Mutating an antibody Fv against a clostridial DUF3243 protein

The target was a DUF3243 domain-containing protein from Clostridia. Its site was mostly helical, mixing hydrophobic side chains with polar and charged ones.

Target sequence: MPDQEKEWEQWKDSLSMVVSLGGKLGFEEKTMNNIAFRLGNWLAAHVDPMNREQRVIKELWDVAGEDERRVLAALITRMVSDGRRQEDMVH

Starting Fv: VH: QITLKESGPTLVKPTQTLTLTCTFSGFSLDILFILNSWIRQPPGKALEWLASIDGGDNKVYNPSLKSRLTVTKDTSKNQVVLTMTNMDPVDTATYYCARIVYGIIVYWGQGTLVTVSS VL: DIQMTQSPSSLSTSVGDRVTITCRASQDIDTYLAWYQQKPGKAPKLLIYDADSLMSGVASRFSGSGSGTDFTFTISSLQPEDVATYFCQQDQDDPYTFGQGTKLEIK

In silico complex, binder last:
């Protein structure tokens, strides 16, 4: 469905903006990865997934151990931090 | 730049409902994953987190106070509103709005002292 | 709830002295601890996040260390502008909780 695809892109854009804000605040990559792990835990506890992509991420998170959650958080952070997306957010 | 300003009454009588408004400037309230939050500090005592709301309207409350708290937002006005019912003299405190990024409180308002007294 | 116990409650020392403040969590909070400075009549200012990471623009005389349950905040050489109350805060789990604070004064 087109709305689900648009919602997923908007979700990634929001996360990219949060990552960009962390960079402006001077957070280093190690800190950003730790923060992404904490955000993932918070989302899993407090936010119902709104689309299939978010549901897959939550289901992976729920079965993952701590080390696996940290890897997943790092991958998601990199996914939304690619140069095209980050460059668009700055402009 | 990002700024946060609390507004509302400075004196409230016991049993009354407190309504505080935080007005944000220089930043959108529609961003998911950023917690717009209320924190209070009784005179000479520790800070106490009260409630948070994010851009997706997800809300979380301090469990010890949840029955008395409501947090809402109005994105068209860039405002977050806290309502706290059944005020008591022990609720006298400076109330801050704050912005939490990744669990870290990075922006604070100037605070507003609310006195609860007969 | 995670309880934060901070010590000392107050400290009076001289310009140039090393200041050490400790914070203990009631359970393991990994490195999810922040330190704030609060001057009278002002909002808190974040100094250190993630236990040991200095915020951009914060003087290098401030530092933090620790993990698990025991954390330390240090001012290597106290300056007159450092007179304030200092708080720790855990951000491992809601409700986010704070230490009672350490009031720092100059003799």
């Amino acid at each position: 469905m087109p709305d689900q695809e648009k919602e997923w892109e908007q979700w990634k854009d929001s996360l990219s903006m949060v990552v960009s804000l962390g960079g402006k605040l001077g957070f280093e990559e190690k800190t950003m990865n730790n923060i992404a792990f904490r955000l993932g835990n918070w989302l899993a506890a407090h936010v119902d997934p709104m689309n299939r992509e978010q549901r897959v991420i939550k289901e992976l998170w729920d079965v993952a151990g701590e080390d696996e959650r940290r890897v997943l958080a790092a991958l998601i952070t990199r996914m939304v931090s690619d140069g095209r997306r980050q460059e668009d957010m700055v402009h | 730049q990002i700024t946060l300003k609390e507004s509302g009454p400075t004196l409230v009588k016991p049993t009354q409902t407190l309504t505080l408004t935080c007005t944000f400037s220089g930043f959108s309230l529609d961003i998911l994953f950023i917690l717009n939050s209320w924190i209070r500090q009784p005179p000479g005592k520790a800070l106490e987190w009260l409630a948070s709301i994010d851009g997706g309207d997800n809300k979380v409350y301090n469990p010890s106070l949840k029955s008395r708290l409501t947090v809402t937002k109005d994105t068209s006005k860039n405002q977050v509103v806290l309502t706290m019912t059944n005020m008591d003299p022990v609720d006298t405190a400076t109330y801050y709005c704050a912005r939490i990024v990744y669990g870290i409180i990075v922006y604070w308002g100037q605070g507003t002292l609310v006195t609860v007294s007969s | 709830d995670i309880q934060m116990t901070q010590s000392p409650s107050s400290l009076s020392t001289s310009v140039g002295d090393r200041v050490t403040i400790t914070c203990r969590a009631s359970q393991d909070i990994d490195t999810y601890l922040a330190w704030y400075q609060q001057k009278p009549g002002k909002a808190p200012k974040l100094l250190i996040y993630d236990a040991d990471s200095l915020m951009s623009g914060v003087a290098s005389r401030f530092s933090g260390s620790g993990s698990g349950t025991d954390f330390t905040f240090t001012i290597s050489s106290l300056q007159p502008e450092d007179v304030a109350t200092y708080f720790c805060q855990q951000d491992q789990d809601d409700p986010y909780t704070f230490g009672q604070g350490t009031k720092l004064e100059i003799k």

All structures and binding changes were computed predictions rather than laboratory measurements. Binder residues are marked HC (heavy chain) or LC (light chain), and unmarked residues are the target's. Numbering is sequential along each chain.

The first candidate changed HC Leu32, which lay against Trp11 and Ser14 from CDR-H1, to Arg. The mutation was predicted to be helpful, making this candidate the parent, the design on which further mutations were built. The arginine formed a salt bridge with Glu7, probably a better use of this position than nonpolar packing.

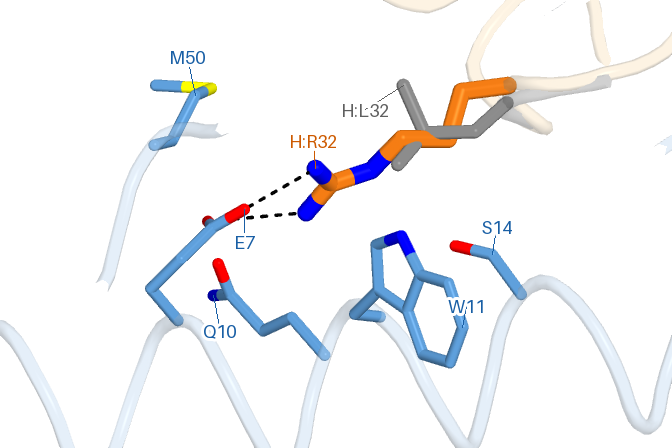
HC Leu32 (gray) to Arg (orange), with target Glu7, Gln10, Trp11 and Ser14 in blue. These views use one predicted model apiece and draw its polar contacts as dashes; the text counts only contacts that most of the models share.

Next, HC Gly103 to Leu in CDR-H3 was paired with LC Tyr32 to Phe in CDR-L1. The glycine had only grazed Arg38, while the tyrosine rested on it. Predicted to be very helpful, the pair entered the parent. The leucine packed against Arg38, Leu39 and Trp42, and the phenylalanine against Asn34, Phe37 and Arg38. Added hydrophobic contact probably outweighed a lost salt bridge between LC Asp91 and Arg38, though this candidate could not apportion the credit.

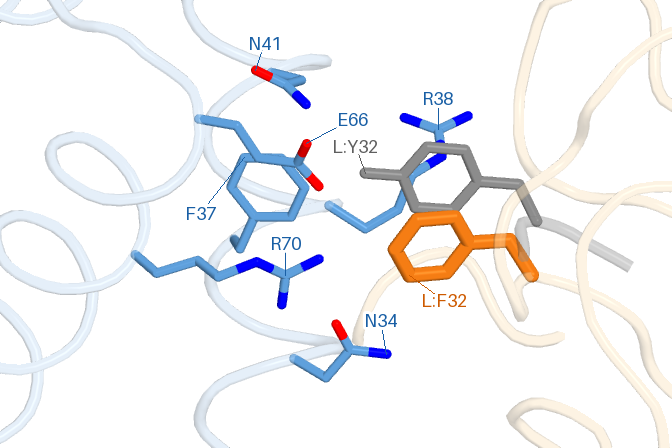
LC Tyr32 to Phe, with target Asn34, Phe37 and Arg38.

HC Arg32, by now hydrogen bonded to Ser14 and the Gln10 backbone as well as paired with Glu7, was changed to Asn. This was predicted to be very harmful. Asparagine merely touched Ser14, presumably lacking the length and charge to engage Glu7.

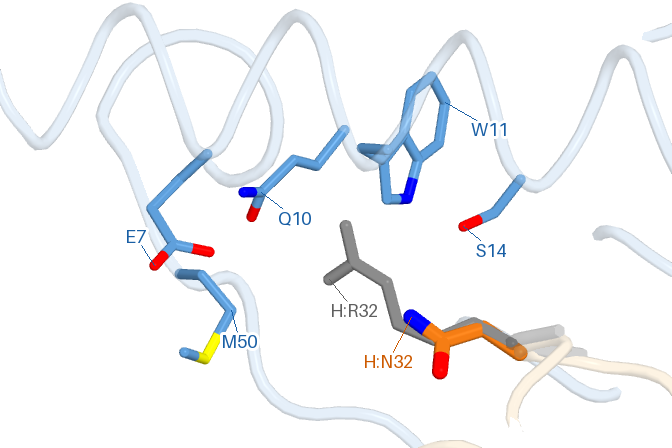
HC Arg32 to Asn, with target Glu7, Gln10 and Ser14.

LC Tyr49 to Arg replaced a framework residue that lay on Phe27 and Thr31 and hydrogen bonded to the Glu28 backbone. The prediction was that this would be harmful. Arginine kept Phe27 and bonded to the Gly26 backbone instead, apparently an incomplete substitute for tyrosine's contacts.

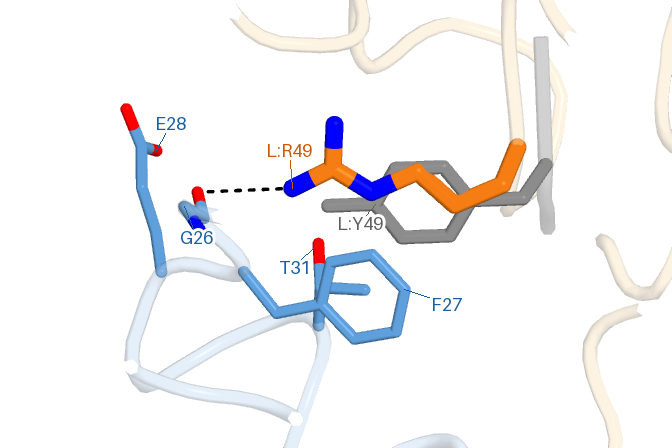
LC Tyr49 to Arg, with target Gly26, Phe27, Glu28 and Thr31.

Another candidate took HC Leu103, nestled against Arg38, Leu39 and Trp42, to Asp. It was predicted to be strongly harmful. Aspartate scarcely reached Arg38, and the return of the LC Asp91 salt bridge did not compensate. This patch seemed to favor nonpolar bulk despite the nearby positive charge.

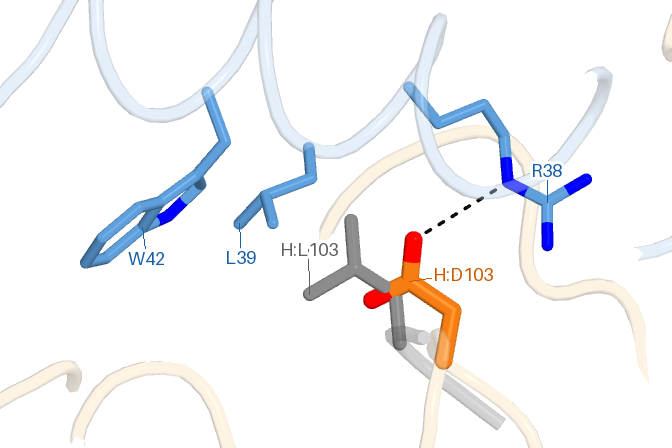
HC Leu103 to Asp, with target Arg38, Leu39 and Trp42.

In CDR-L2, LC Asp50 to Gln altered a residue that hydrogen bonded to Asn34 and touched Ile35. This mutation was predicted to be helpful and joined the parent. Glutamine retained both contacts and added Thr31, probably because its longer, neutral side chain could lie farther along the helix.

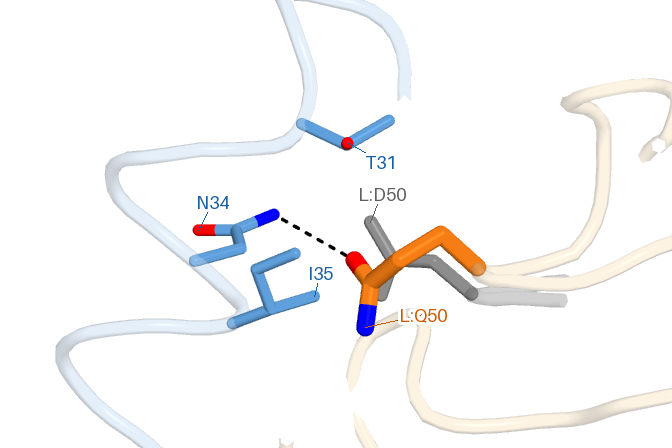
LC Asp50 to Gln, with target Thr31, Asn34 and Ile35.

HC Leu103 to Gly then removed the side chain covering Arg38, Leu39 and Trp42. The reversion was predicted to be very harmful. Glycine held no consistent target contact. With LC Phe32 still present, this isolated the leucine's contribution, which likely came from burying hydrophobic surface.

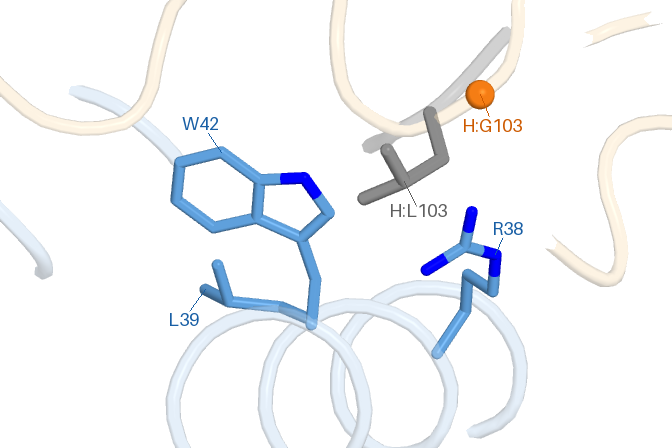
HC Leu103 to Gly, with target Arg38, Leu39 and Trp42.

HC Phe33 in CDR-H1 sat among Trp11, Ser14, Leu15, Leu43 and Val47. Changing it to Arg was predicted to do considerable harm. Arginine kept the last three contacts but lost Trp11 and Ser14, and its charge was probably ill suited to such a greasy pocket.

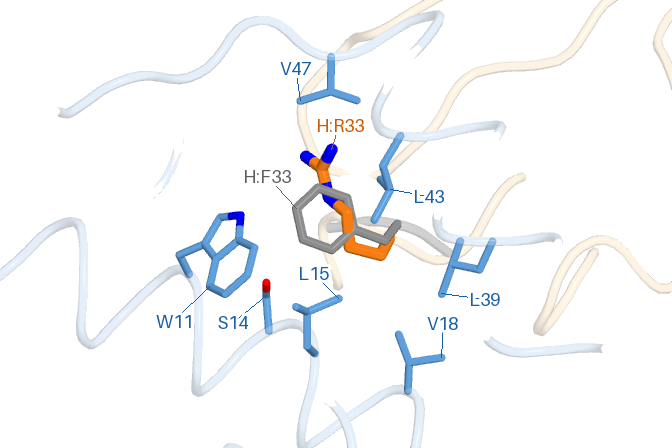
HC Phe33 to Arg, with target Trp11, Leu15, Leu43 and Val47.

LC Gln92 to Tyr changed a CDR-L3 residue whose backbone hydrogen bonded to Arg38. It was predicted to be harmless but no improvement, so the parent stayed. The bond persisted, plausibly because it did not depend on the side chain.

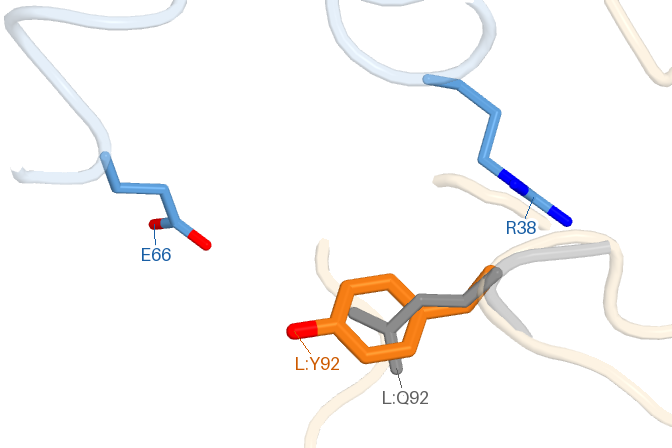
LC Gln92 to Tyr, with target Arg38 and Glu66.

LC Tyr49 to Phe removed the hydroxyl from the residue contacting Phe27, Thr31 and the Glu28 backbone. The predicted effect was very harmful. The ring still packed as before, but the Glu28 hydrogen bond vanished. Arginine had lost it too, suggesting that this bond mattered, and its substitute bond to Gly26 may explain its milder penalty.

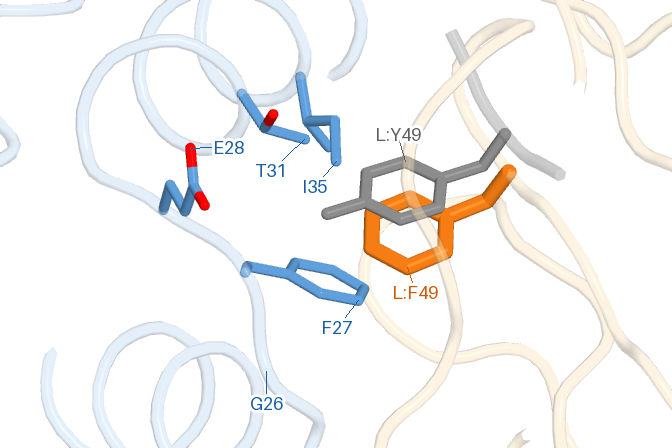
LC Tyr49 to Phe, with target Phe27, Glu28 and Thr31.

HC Arg32 to Leu restored the starting residue in place of the partner of Glu7, Gln10 and Ser14. This candidate was predicted to be much worse than the parent. Like asparagine, leucine touched only Ser14, again pointing to a need for a long, positively charged side chain.

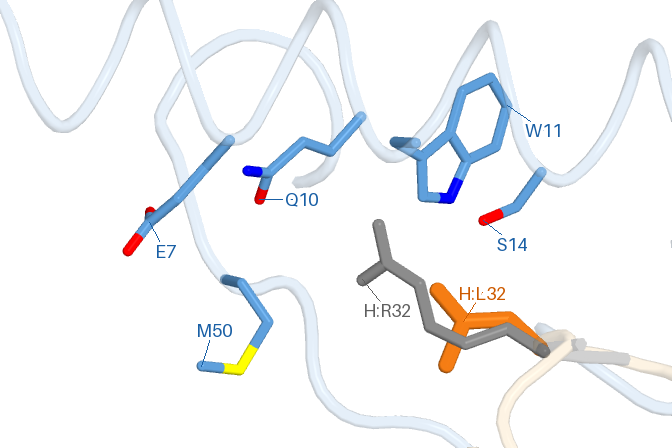
HC Arg32 to Leu, with target Glu7, Gln10 and Ser14.

HC Phe33 to Tyr added a hydroxyl to the ring lodged among Trp11, Ser14, Leu15, Leu43 and Val47. Predicted to be neutral, it was not carried forward. Tyrosine preserved all those contacts, so the pocket appeared to accept either aromatic ring.

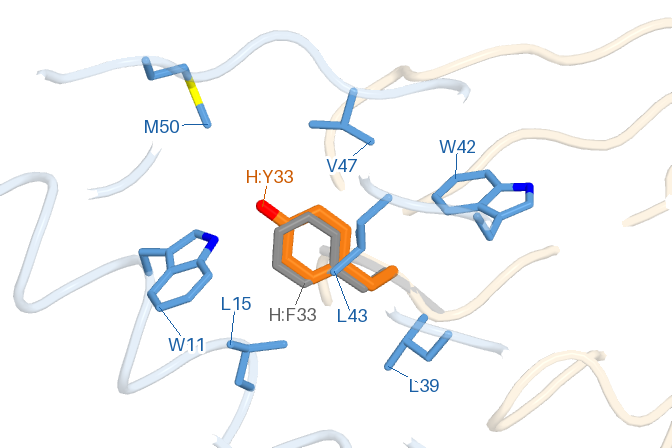
HC Phe33 to Tyr, with target Trp11, Leu15, Leu43 and Val47.

The next candidate combined LC Asp30 to Thr with LC Tyr49 to Phe. The CDR-L1 aspartate had formed a salt bridge with Arg70 while lying near the similarly charged Glu66, and the tyrosine had engaged Phe27, Glu28 and Thr31. Together the mutations were predicted to be very harmful. Threonine made no lasting contact, and the Glu28 bond was again missing. Since the phenylalanine alone had carried a large penalty, the threonine's effect remained unclear.

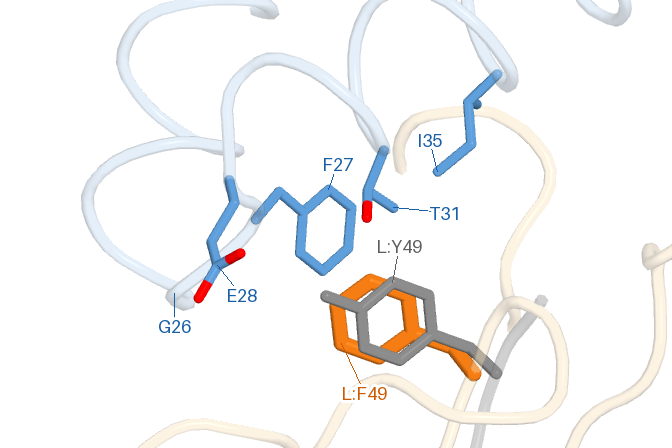
LC Tyr49 to Phe, with target Gly26, Phe27, Glu28 and Thr31.

HC Tyr107, which leaned on Leu25 from the end of CDR-H3, was mutated to Ile. Predicted binding was essentially unchanged, and the parent was kept. Isoleucine had no stable target contact, a loss perhaps tolerated because HC Val101 and HC Val106 also covered Leu25.

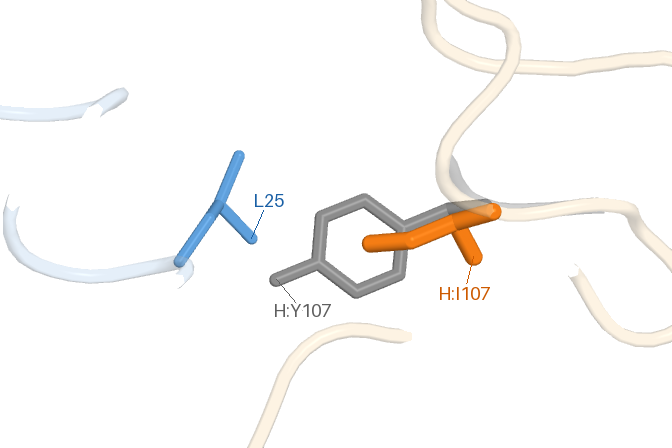
HC Tyr107 to Ile, with target Leu25.

In CDR-H2, HC Asp54 to Ser shortened a side chain resting on Trp42. The mutation was predicted to be harmless, with no gain, and was set aside. Serine only brushed Trp42, suggesting that the aspartate's contact had contributed little.

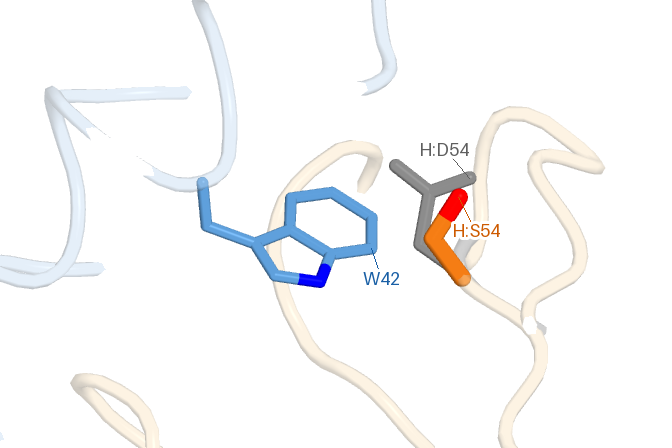
HC Asp54 to Ser, with target Trp42.

HC Val101 to Trp in CDR-H3 came with LC Asp93 to Glu in CDR-L3. The valine had packed against Leu21 and Leu25, whereas the aspartate hardly met Arg38. The combination was predicted to be strongly harmful. Tryptophan left both leucines for Val18, Gly22, Phe27, Met32 and Ile35 and bonded to the Val18 backbone, while glutamate stayed marginal. The large ring may have crowded HC Tyr102, which used the same surface, but neither mutation was tested alone.

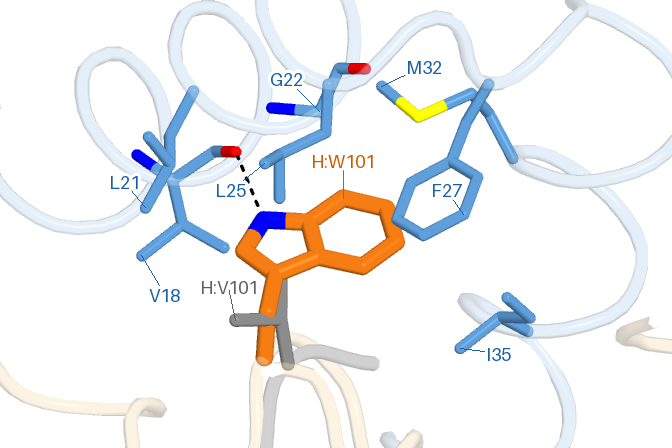
HC Val101 to Trp, with target Val18, Leu21, Leu25, Phe27 and Met32.

The best design overall was the parent carrying HC Leu32 to Arg, HC Gly103 to Leu, LC Tyr32 to Phe and LC Asp50 to Gln. It was predicted to bind far better than the start, with a confidently modelled interface.

Final Fv: VH: QITLKESGPTLVKPTQTLTLTCTFSGFSLDIRFILNSWIRQPPGKALEWLASIDGGDNKVYNPSLKSRLTVTKDTSKNQVVLTMTNMDPVDTATYYCARIVYLIIVYWGQGTLVTVSS VL: DIQMTQSPSSLSTSVGDRVTITCRASQDIDTFLAWYQQKPGKAPKLLIYQADSLMSGVASRFSGSGSGTDFTFTISSLQPEDVATYFCQQDQDDPYTFGQGTKLEIK

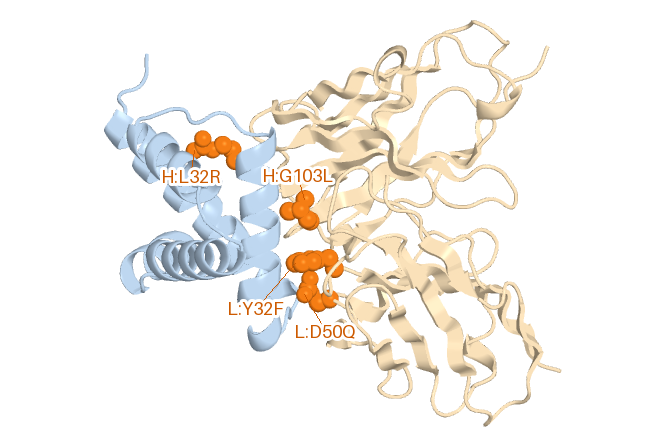
The final complex, with the target pale blue, the binder pale orange and side chains differing from the start as orange spheres.

Against this target, the predictions favored a hydrophobic core: Phe or Tyr at HC 33 in the pocket around Trp11, Leu15 and Leu43, and Leu at HC 103 against Leu39 and Trp42. HC Tyr102 and LC Phe32 also packed broadly, though their individual worth was untested. Around that core, the predictions preferred well-placed polar groups: Arg at HC 32 reaching Glu7, Tyr at LC 49 bonding to the Glu28 backbone, and Gln at LC 50 spanning Thr31 to Ile35. HC 54, HC 107 and LC 92 tolerated the mutations tried. The predictions argued against charge at HC 33 or HC 103, glycine at HC 103, shorter neutral residues at HC 32, loss of the LC Tyr49 hydroxyl and, less certainly, a bulky ring at HC 101.